Engineer: The surface this antibody Fv covers is mostly helical, with a few adjoining loops, on the RUN domain of mouse Pleckstrin homology domain-containing family M member 1.

The target is: TSEDGDANTMCSALEAVFIHGLHAKHIRAEAGGKRKKHTHQKALPQPVFWPLLKAITHRHIVSDLEHLVFINTDVGRCRAWLRLALNDGLMECYLKLLLQEPARLCEYYQPTALLRDAEEAEFLLSFLQGLTSLSFELSYKSA

The starting antibody is: VH: QITLKESGPTLVKPTQTLTLTCTVSGFSLTDYYVHWIRQPPGKALEWLGVIFLHGGTDYNAAFMSRLTITKDNSKNQVVLTMNNMDPVDTATYYCARTTIMRKDFEYWGQGTLVTVSS VL: DIQMTQSPSSLSASVGDRVTITCKASQDIRFLLAWYQQKPGKAPKLLIYDAYKLKTGVPDRFSGSGYGTDFTFTISSLQPEDIATYFCQQALEYPLTFGQGTKLEIK

Computed backbone of the complex, before any changes:
Amino acid sequence: TSEDGDANTMCSALEAVFIHGLHAKHIRAEAGGKRKKHTHQKALPQPVFWPLLKAITHRHIVSDLEHLVFINTDVGRCRAWLRLALNDGLMECYLKLLLQEPARLCEYYQPTALLRDAEEAEFLLSFLQGLTSLSFELSYKSA
Amino acid sequence: QITLKESGPTLVKPTQTLTLTCTVSGFSLTDYYVHWIRQPPGKALEWLGVIFLHGGTDYNAAFMSRLTITKDNSKNQVVLTMNNMDPVDTATYYCARTTIMRKDFEYWGQGTLVTVSS
Amino acid sequence: DIQMTQSPSSLSASVGDRVTITCKASQDIRFLLAWYQQKPGKAPKLLIYDAYKLKTGVPDRFSGSGYGTDFTFTISSLQPEDIATYFCQQALEYPLTFGQGTKLEIK
């Protein structure tokens, strides 16, 4: 539906936010990929920010996401996580938790990353607060 | 229609083990978390614990030495076991549902009063 | 553990009165605060989540506000069917914890 299309566009945009400015060491291909074949200048970044999300998420929720039957990559787990956070209306809350830990952001993100730009991060939080009236029912268990 | 219903004994003697079953309908235990919460007469609600999709649990530290929560996804059942019951454990016991990330309770069972006395 | 302190413990008011109940968390819980109504012999009913969001079907005379540690629950014009005990609950982290409750009576 058009609402599903808009929601999937939102998920893709949020994923792009988390990918933006990731250090090169976090843009490697997941399991089975070769480092020498990964050229960040010519390929779309792999969203390898699952460890970042795990750090702000309850350990048993993390375990549940890692046991999803049809999702066997950390990229897929990131996408499931984003969909769950939107479905449960908690995306803004989790983003605030992440932004309150600058040392962790420095570990994962270049200085020019959107999540390290105070003005852009504040705009993003304000935008997410504006979404509180919307309900999301995104499928998260399948790739 | 989403429902949860607690069942089990309503009278337990001190030192005995309480076993309560929460039977759920209208949703799958592979999609939602179930919690146990109790309320002593005239007192505040006390969260006891939660069972996660994979079968792991998190318990209130005050009860964890004598509390076990298990589930059977195929039977739509979540089971509370509490050892060494004492008269202070007299309470209405509820099961309640949350989604994976939320921790507020939209759906509750009707509750079952468990009296612990000689 | 996050301790939730609710006041007052009991309250008498007349139909049509504005009723205010407060809840204080021992540490920052942001907006992750729920309010429940419980009638005798019944399970709690969720009225408000995320501090201010009304659950579907809850009359708009109920409202909530607050952020961080201090929260307020308000009934703008008390109705006879609002006789109940009201609880707050922090929804940030396990163990989940509840206020002691406020018993609301008419007159």

How do they meet?

Analyst: The heavy chain covers the target from His58 to Asp64 and around Leu84 and Asp88, while the light chain lies along Cys93, Lys96 and Gln100. All structures and outcomes here are computed, with nothing measured experimentally. Numbering is sequential along each chain, not by an antibody scheme, and residues without a heavy-chain or light-chain label are the target's. Each variant is compared with the reference, the best design so far.

Engineer: What does heavy-chain F52L, in CDR-H2, do?

Analyst: It ranks about the same, so the start remains the reference. Phenylalanine rests against His58 and His60, whereas leucine reaches only His60. New polar contacts nearby may compensate.

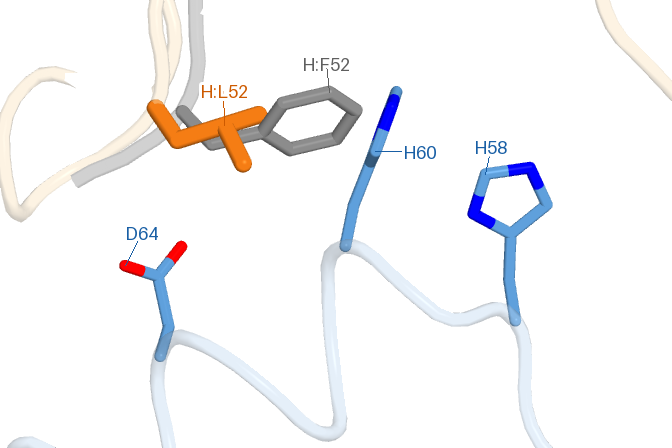
Heavy-chain F52L is shown with His58, His60 and Asp64, the old side chain in gray, the new one in orange and target residues in blue. The close-ups each come from a single predicted structure, whose polar contacts are dashed; some don't hold up in repeat predictions, and the text doesn't count them.

Engineer: And light-chain R30F, in CDR-L1?

Analyst: It is predicted to improve binding and becomes the reference. Arginine hydrogen-bonds to Gln100 but holds its positive charge near Lys96. Phenylalanine lies against Leu97 and Gln100, so the gain plausibly combines less repulsion with more nonpolar contact.

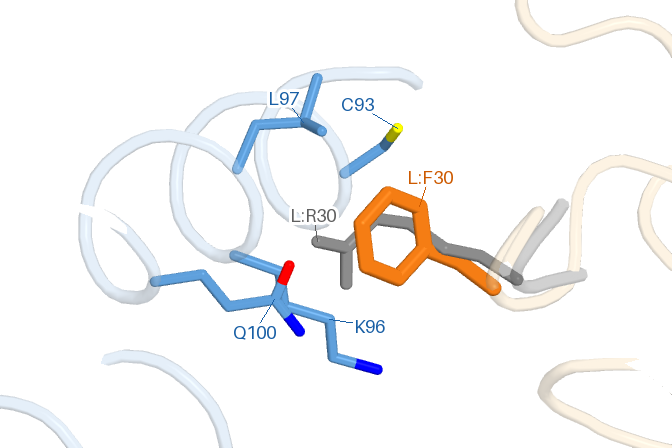
Light-chain R30F is shown with Cys93, Lys96, Leu97 and Gln100.

Engineer: What about heavy-chain G56Y in CDR-H2 with light-chain F31K in CDR-L1?

Analyst: The ranking hardly moves, and neither is kept. Tyrosine meets His60 and Ser63, where glycine only grazes His60. Lysine turns the ring's contact with Glu92 into a salt bridge. However, light-chain Phe30 leaves Leu97 and Gln100, which may cancel those gains.

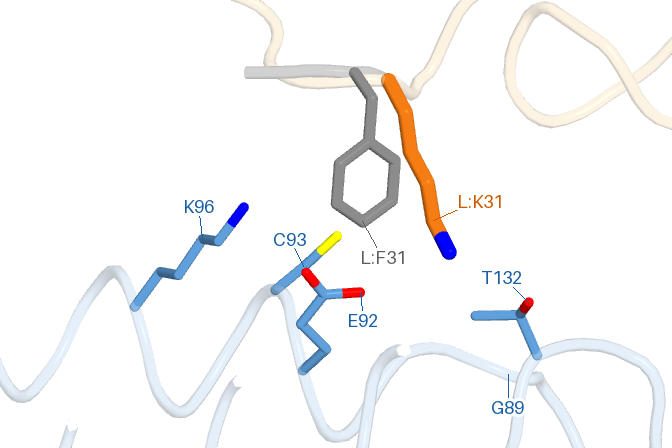
Light-chain F31K appears beside Glu92, Cys93 and Lys96.

Engineer: How does light-chain Y52K, in CDR-L2, fare?

Analyst: Predicted binding is essentially unchanged, and the reference stays. Tyrosine only brushes Thr132 and lysine finds no lasting partner, suggesting a peripheral position.

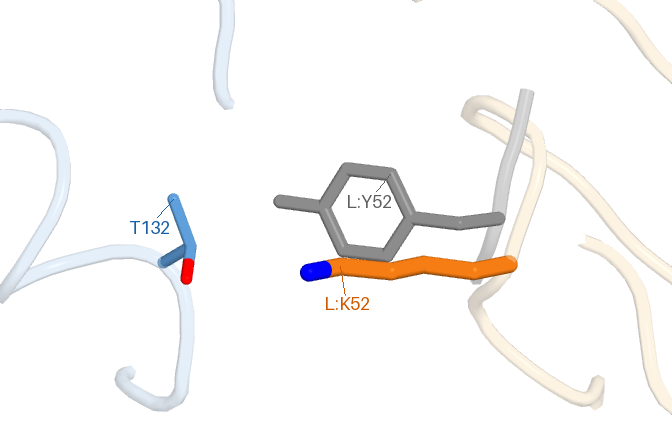
Light-chain Y52K is shown with Thr132.

Engineer: Suppose heavy-chain T99R, in CDR-H3, comes with light-chain F30Q.

Analyst: That variant is more likely to bind, by the model, and both mutations carry forward. Arginine replaces threonine's hydrogen bond to Asp88 with a salt bridge. Glutamine trades the ring's contacts for Cys93 and Lys96, including a hydrogen bond to the Cys93 backbone. The charge pairing is an attractive explanation, but this variant cannot divide the credit.

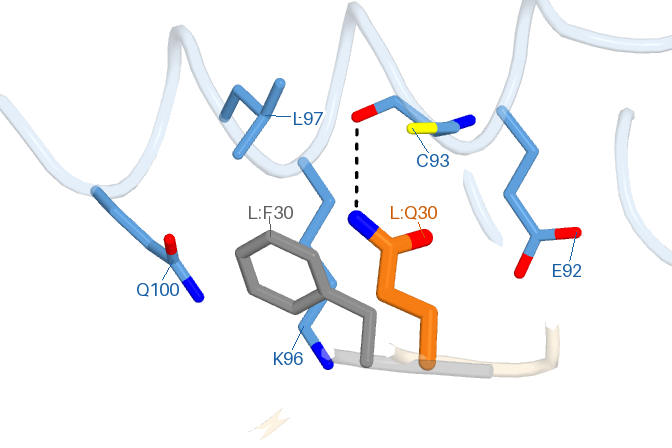
Light-chain F30Q is drawn with Cys93, Lys96, Leu97 and Gln100.

Engineer: What happens with heavy-chain D58W, in CDR-H2?

Analyst: It ranks worse and is dropped. Tryptophan spreads across His58, Arg59 and His60 but gives up aspartate's hydrogen bond to His58. The backbone bond from heavy-chain Thr57 to His60 also goes, so the bulky ring seems to disturb a polar arrangement.

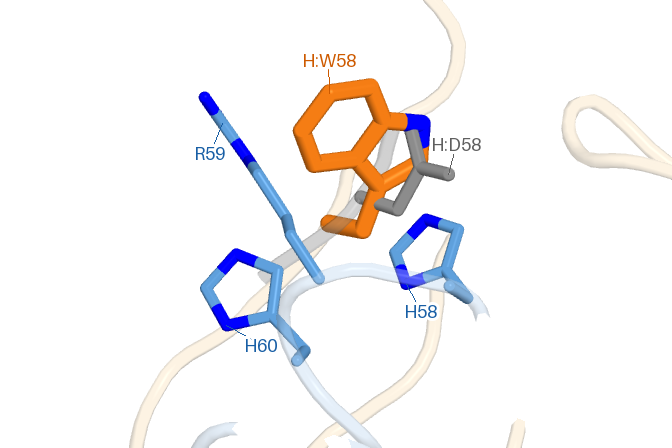
Heavy-chain D58W is shown with His58, Arg59 and His60.

Engineer: And light-chain L32A, in CDR-L1, together with light-chain Y52N?

Analyst: The pair ranks slightly worse, so the reference holds. Leucine touches Leu90 and Cys93, and in this reference the tyrosine hydrogen-bonds to Thr132. Neither smaller replacement keeps a stable contact, and either loss could account for the dip.

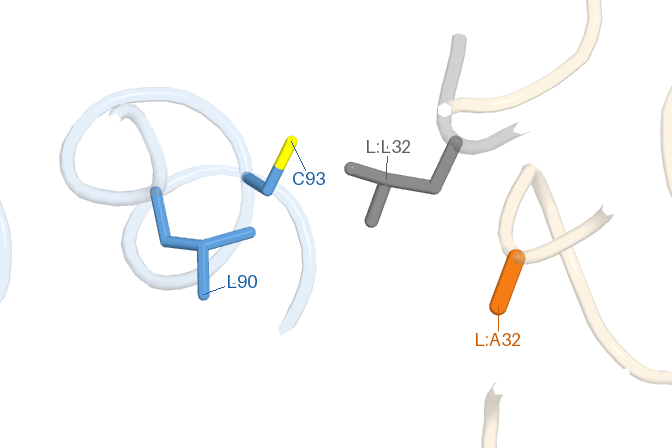
Light-chain L32A appears with Leu90 and Cys93.

Engineer: How about light-chain Q30E with light-chain K55Q, in CDR-L2?

Analyst: Together they are predicted to impair binding, and neither is kept. Glutamate touches Leu97 but loses glutamine's hold on Cys93 and Lys96, forming no salt bridge with that lysine. Light-chain position 55 has no consistent target contact before or after, although an indirect effect remains possible.

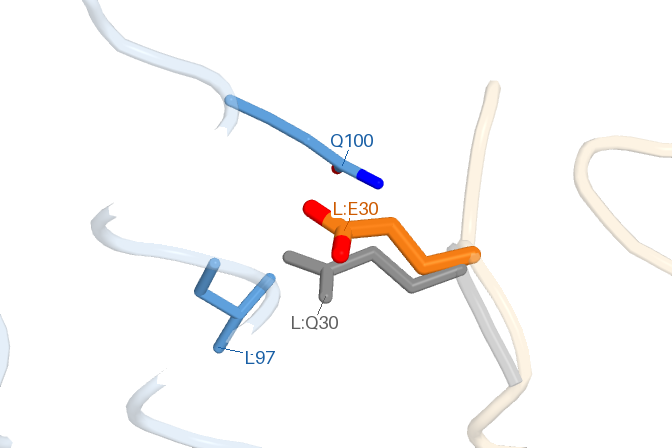
Light-chain Q30E is shown with Leu97 and Gln100, the old binder overlaid on the new pose.

Engineer: What does light-chain Q30I do?

Analyst: It ranks slightly better and becomes the reference. Isoleucine gives up the hydrogen bond to the Cys93 backbone and the Lys96 contact, settling against Cys93 and Leu97. A nonpolar side chain appears to suit those nonpolar partners a little better.

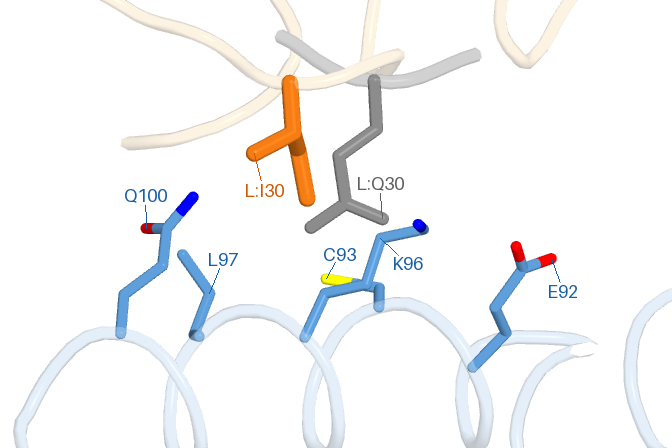
Light-chain Q30I is drawn with Cys93, Lys96 and Leu97.

Engineer: What about heavy-chain I100M, in CDR-H3, plus light-chain F31Y?

Analyst: By the model, that variant is about as likely to bind, and it is set aside. Methionine keeps Leu84 and Tyr140 but loses Ile61. Tyrosine preserves the ring's contacts and adds hydrogen bonds to Glu92 and the Cys93 backbone. The effects may offset each other, or both may be small.

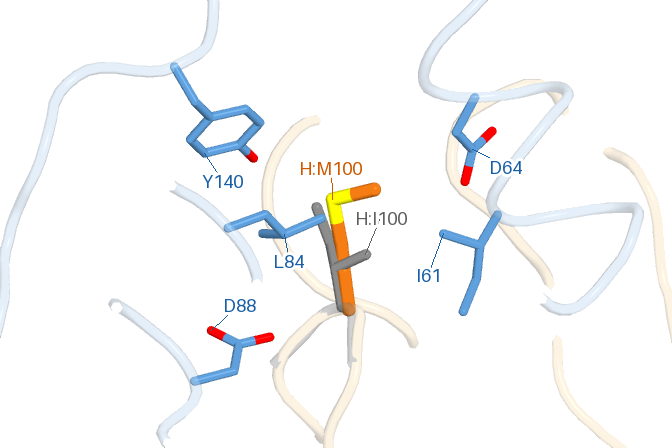
Heavy-chain I100M is shown with Ile61, Leu84, Asp88 and Tyr140.

Engineer: And heavy-chain R99Y?

Analyst: It ranks far worse, so arginine stays. Tyrosine still lies against Asp88 but cannot form the salt bridge, and CDR-H2 loses hydrogen bonds to His58 and His60. This single mutation suggests that the charge pairing matters, though the ring's shape may also be at fault.

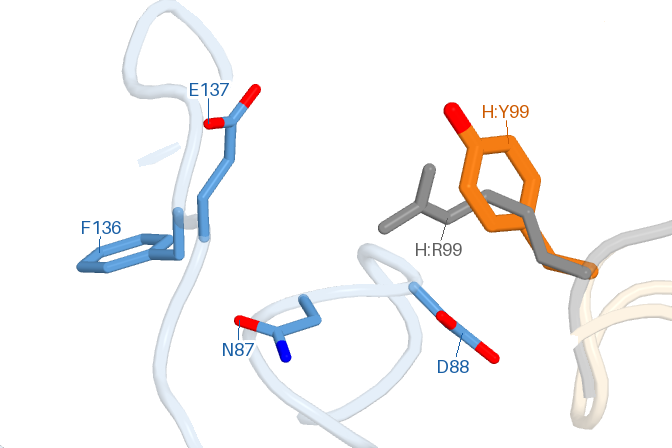
Heavy-chain R99Y appears with Asn87, Asp88, Phe136 and Glu137.

Engineer: How does heavy-chain I100V fare with light-chain I30Q?

Analyst: The variant is less likely to bind, by the model, and is dropped. The shorter valine retains Ile61 and Leu84 but misses Tyr140, while glutamine keeps Leu97 without Cys93. Restoring glutamine reverses an earlier slight gain, so valine cannot take all the blame.

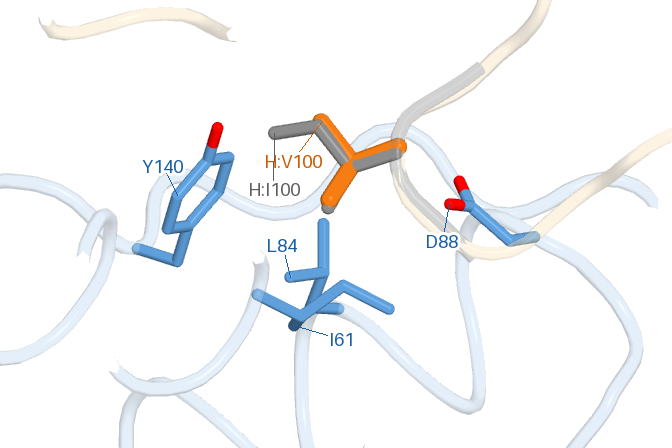
Heavy-chain I100V is drawn with Ile61, Leu84, Asp88 and Tyr140.

Engineer: Suppose heavy-chain Y33L, in CDR-H1, accompanies heavy-chain I100F.

Analyst: They rank about level with the reference, which stays. Leucine loses tyrosine's contacts with Ile61 and Asp64, including the Asp64 hydrogen bond. Phenylalanine leaves Tyr140 but reaches Asp64 and Leu65, perhaps making up for the missing tyrosine.

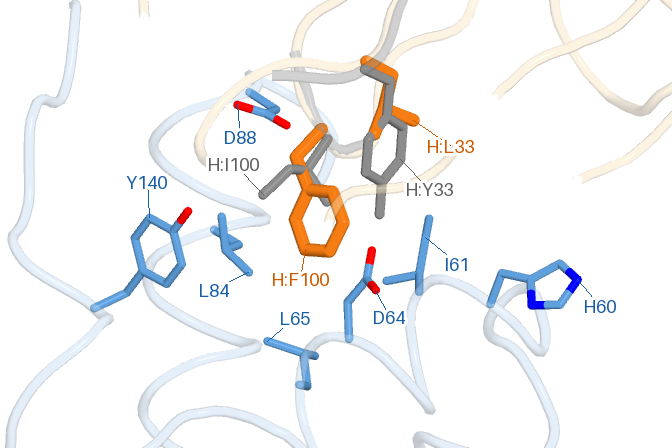
Heavy-chain I100F and heavy-chain Y33L are shown with Ile61, Asp64, Leu65, Leu84 and Tyr140.

Engineer: What about heavy-chain F52K with light-chain K53S, in CDR-L2?

Analyst: They are predicted to impair binding greatly, and neither is kept. The new lysine loses the ring's His58 contact and brings positive charge near Arg59, while CDR-H2 loses backbone hydrogen bonds to Asp64. Serine gives up the contact with Thr132. Repulsion is a plausible cause, since leucine is tolerated at heavy-chain position 52, but the serine's share is unknown.

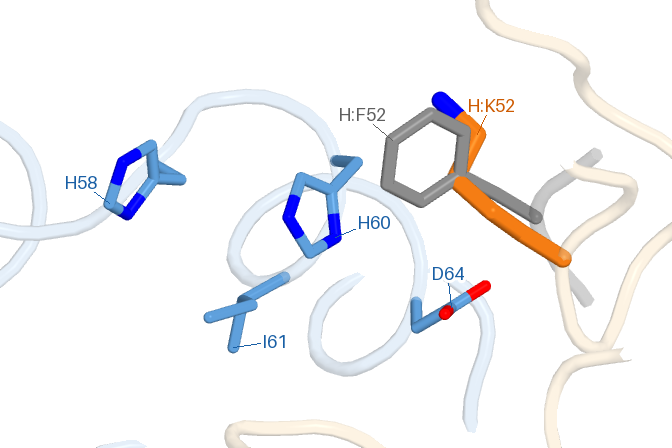
Heavy-chain F52K appears with His58, His60, Ile61 and Asp64.

Engineer: And light-chain F31R?

Analyst: It ranks much the same and is not adopted. Arginine forms a salt bridge with Glu92 and keeps Cys93, but loses the ring's contact with Lys96. As with lysine here, charge pairing seems to offer no net advantage.

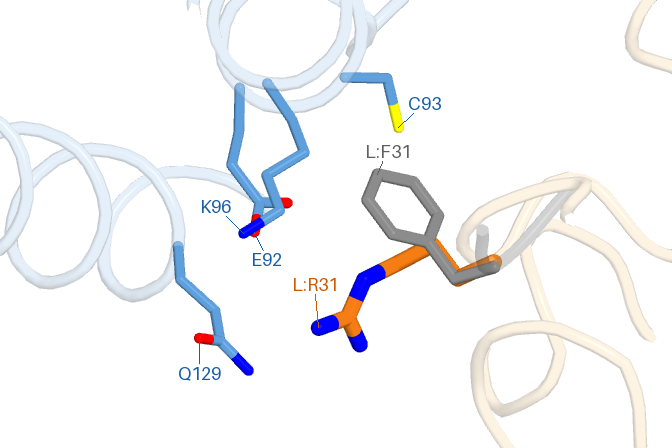
Light-chain F31R is shown with Glu92, Cys93, Lys96 and Gln129.

Engineer: Which design comes out best overall?

Analyst: The one carrying heavy-chain T99R and light-chain R30I. It ranks far better than the start, and its interface is predicted with confidence.

Its sequence is: VH: QITLKESGPTLVKPTQTLTLTCTVSGFSLTDYYVHWIRQPPGKALEWLGVIFLHGGTDYNAAFMSRLTITKDNSKNQVVLTMNNMDPVDTATYYCARTRIMRKDFEYWGQGTLVTVSS VL: DIQMTQSPSSLSASVGDRVTITCKASQDIIFLLAWYQQKPGKAPKLLIYDAYKLKTGVPDRFSGSGYGTDFTFTISSLQPEDIATYFCQQALEYPLTFGQGTKLEIK

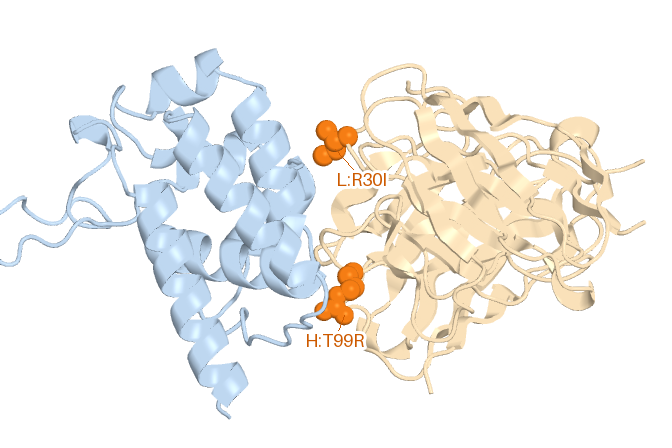
The whole final complex is shown with the target in pale blue, the binder in pale orange and side chains that differ from the start as orange spheres.

Engineer: So what does this target want from a binder?

Analyst: The predictions favor arginine at heavy-chain position 99, paired with Asp88, and a nonpolar side chain at light-chain position 30, against Cys93 and Leu97. Between them, heavy-chain Ile100 and heavy-chain Met101 cover the hydrophobic patch around Leu84, though the methionine is never varied. The favored design also preserves the CDR-H2 hydrogen bonds to His58, His60 and Asp64. Light-chain position 31 appears permissive, accepting aromatic or positive side chains beside Glu92.

The predictions argue against tyrosine at heavy-chain position 99, tryptophan at heavy-chain position 58 and arginine at light-chain position 30, next to Lys96. Less certainly, because the mutations come in pairs, they discourage lysine at heavy-chain position 52, glutamate at light-chain position 30, and shortening heavy-chain Ile100 or light-chain Leu32.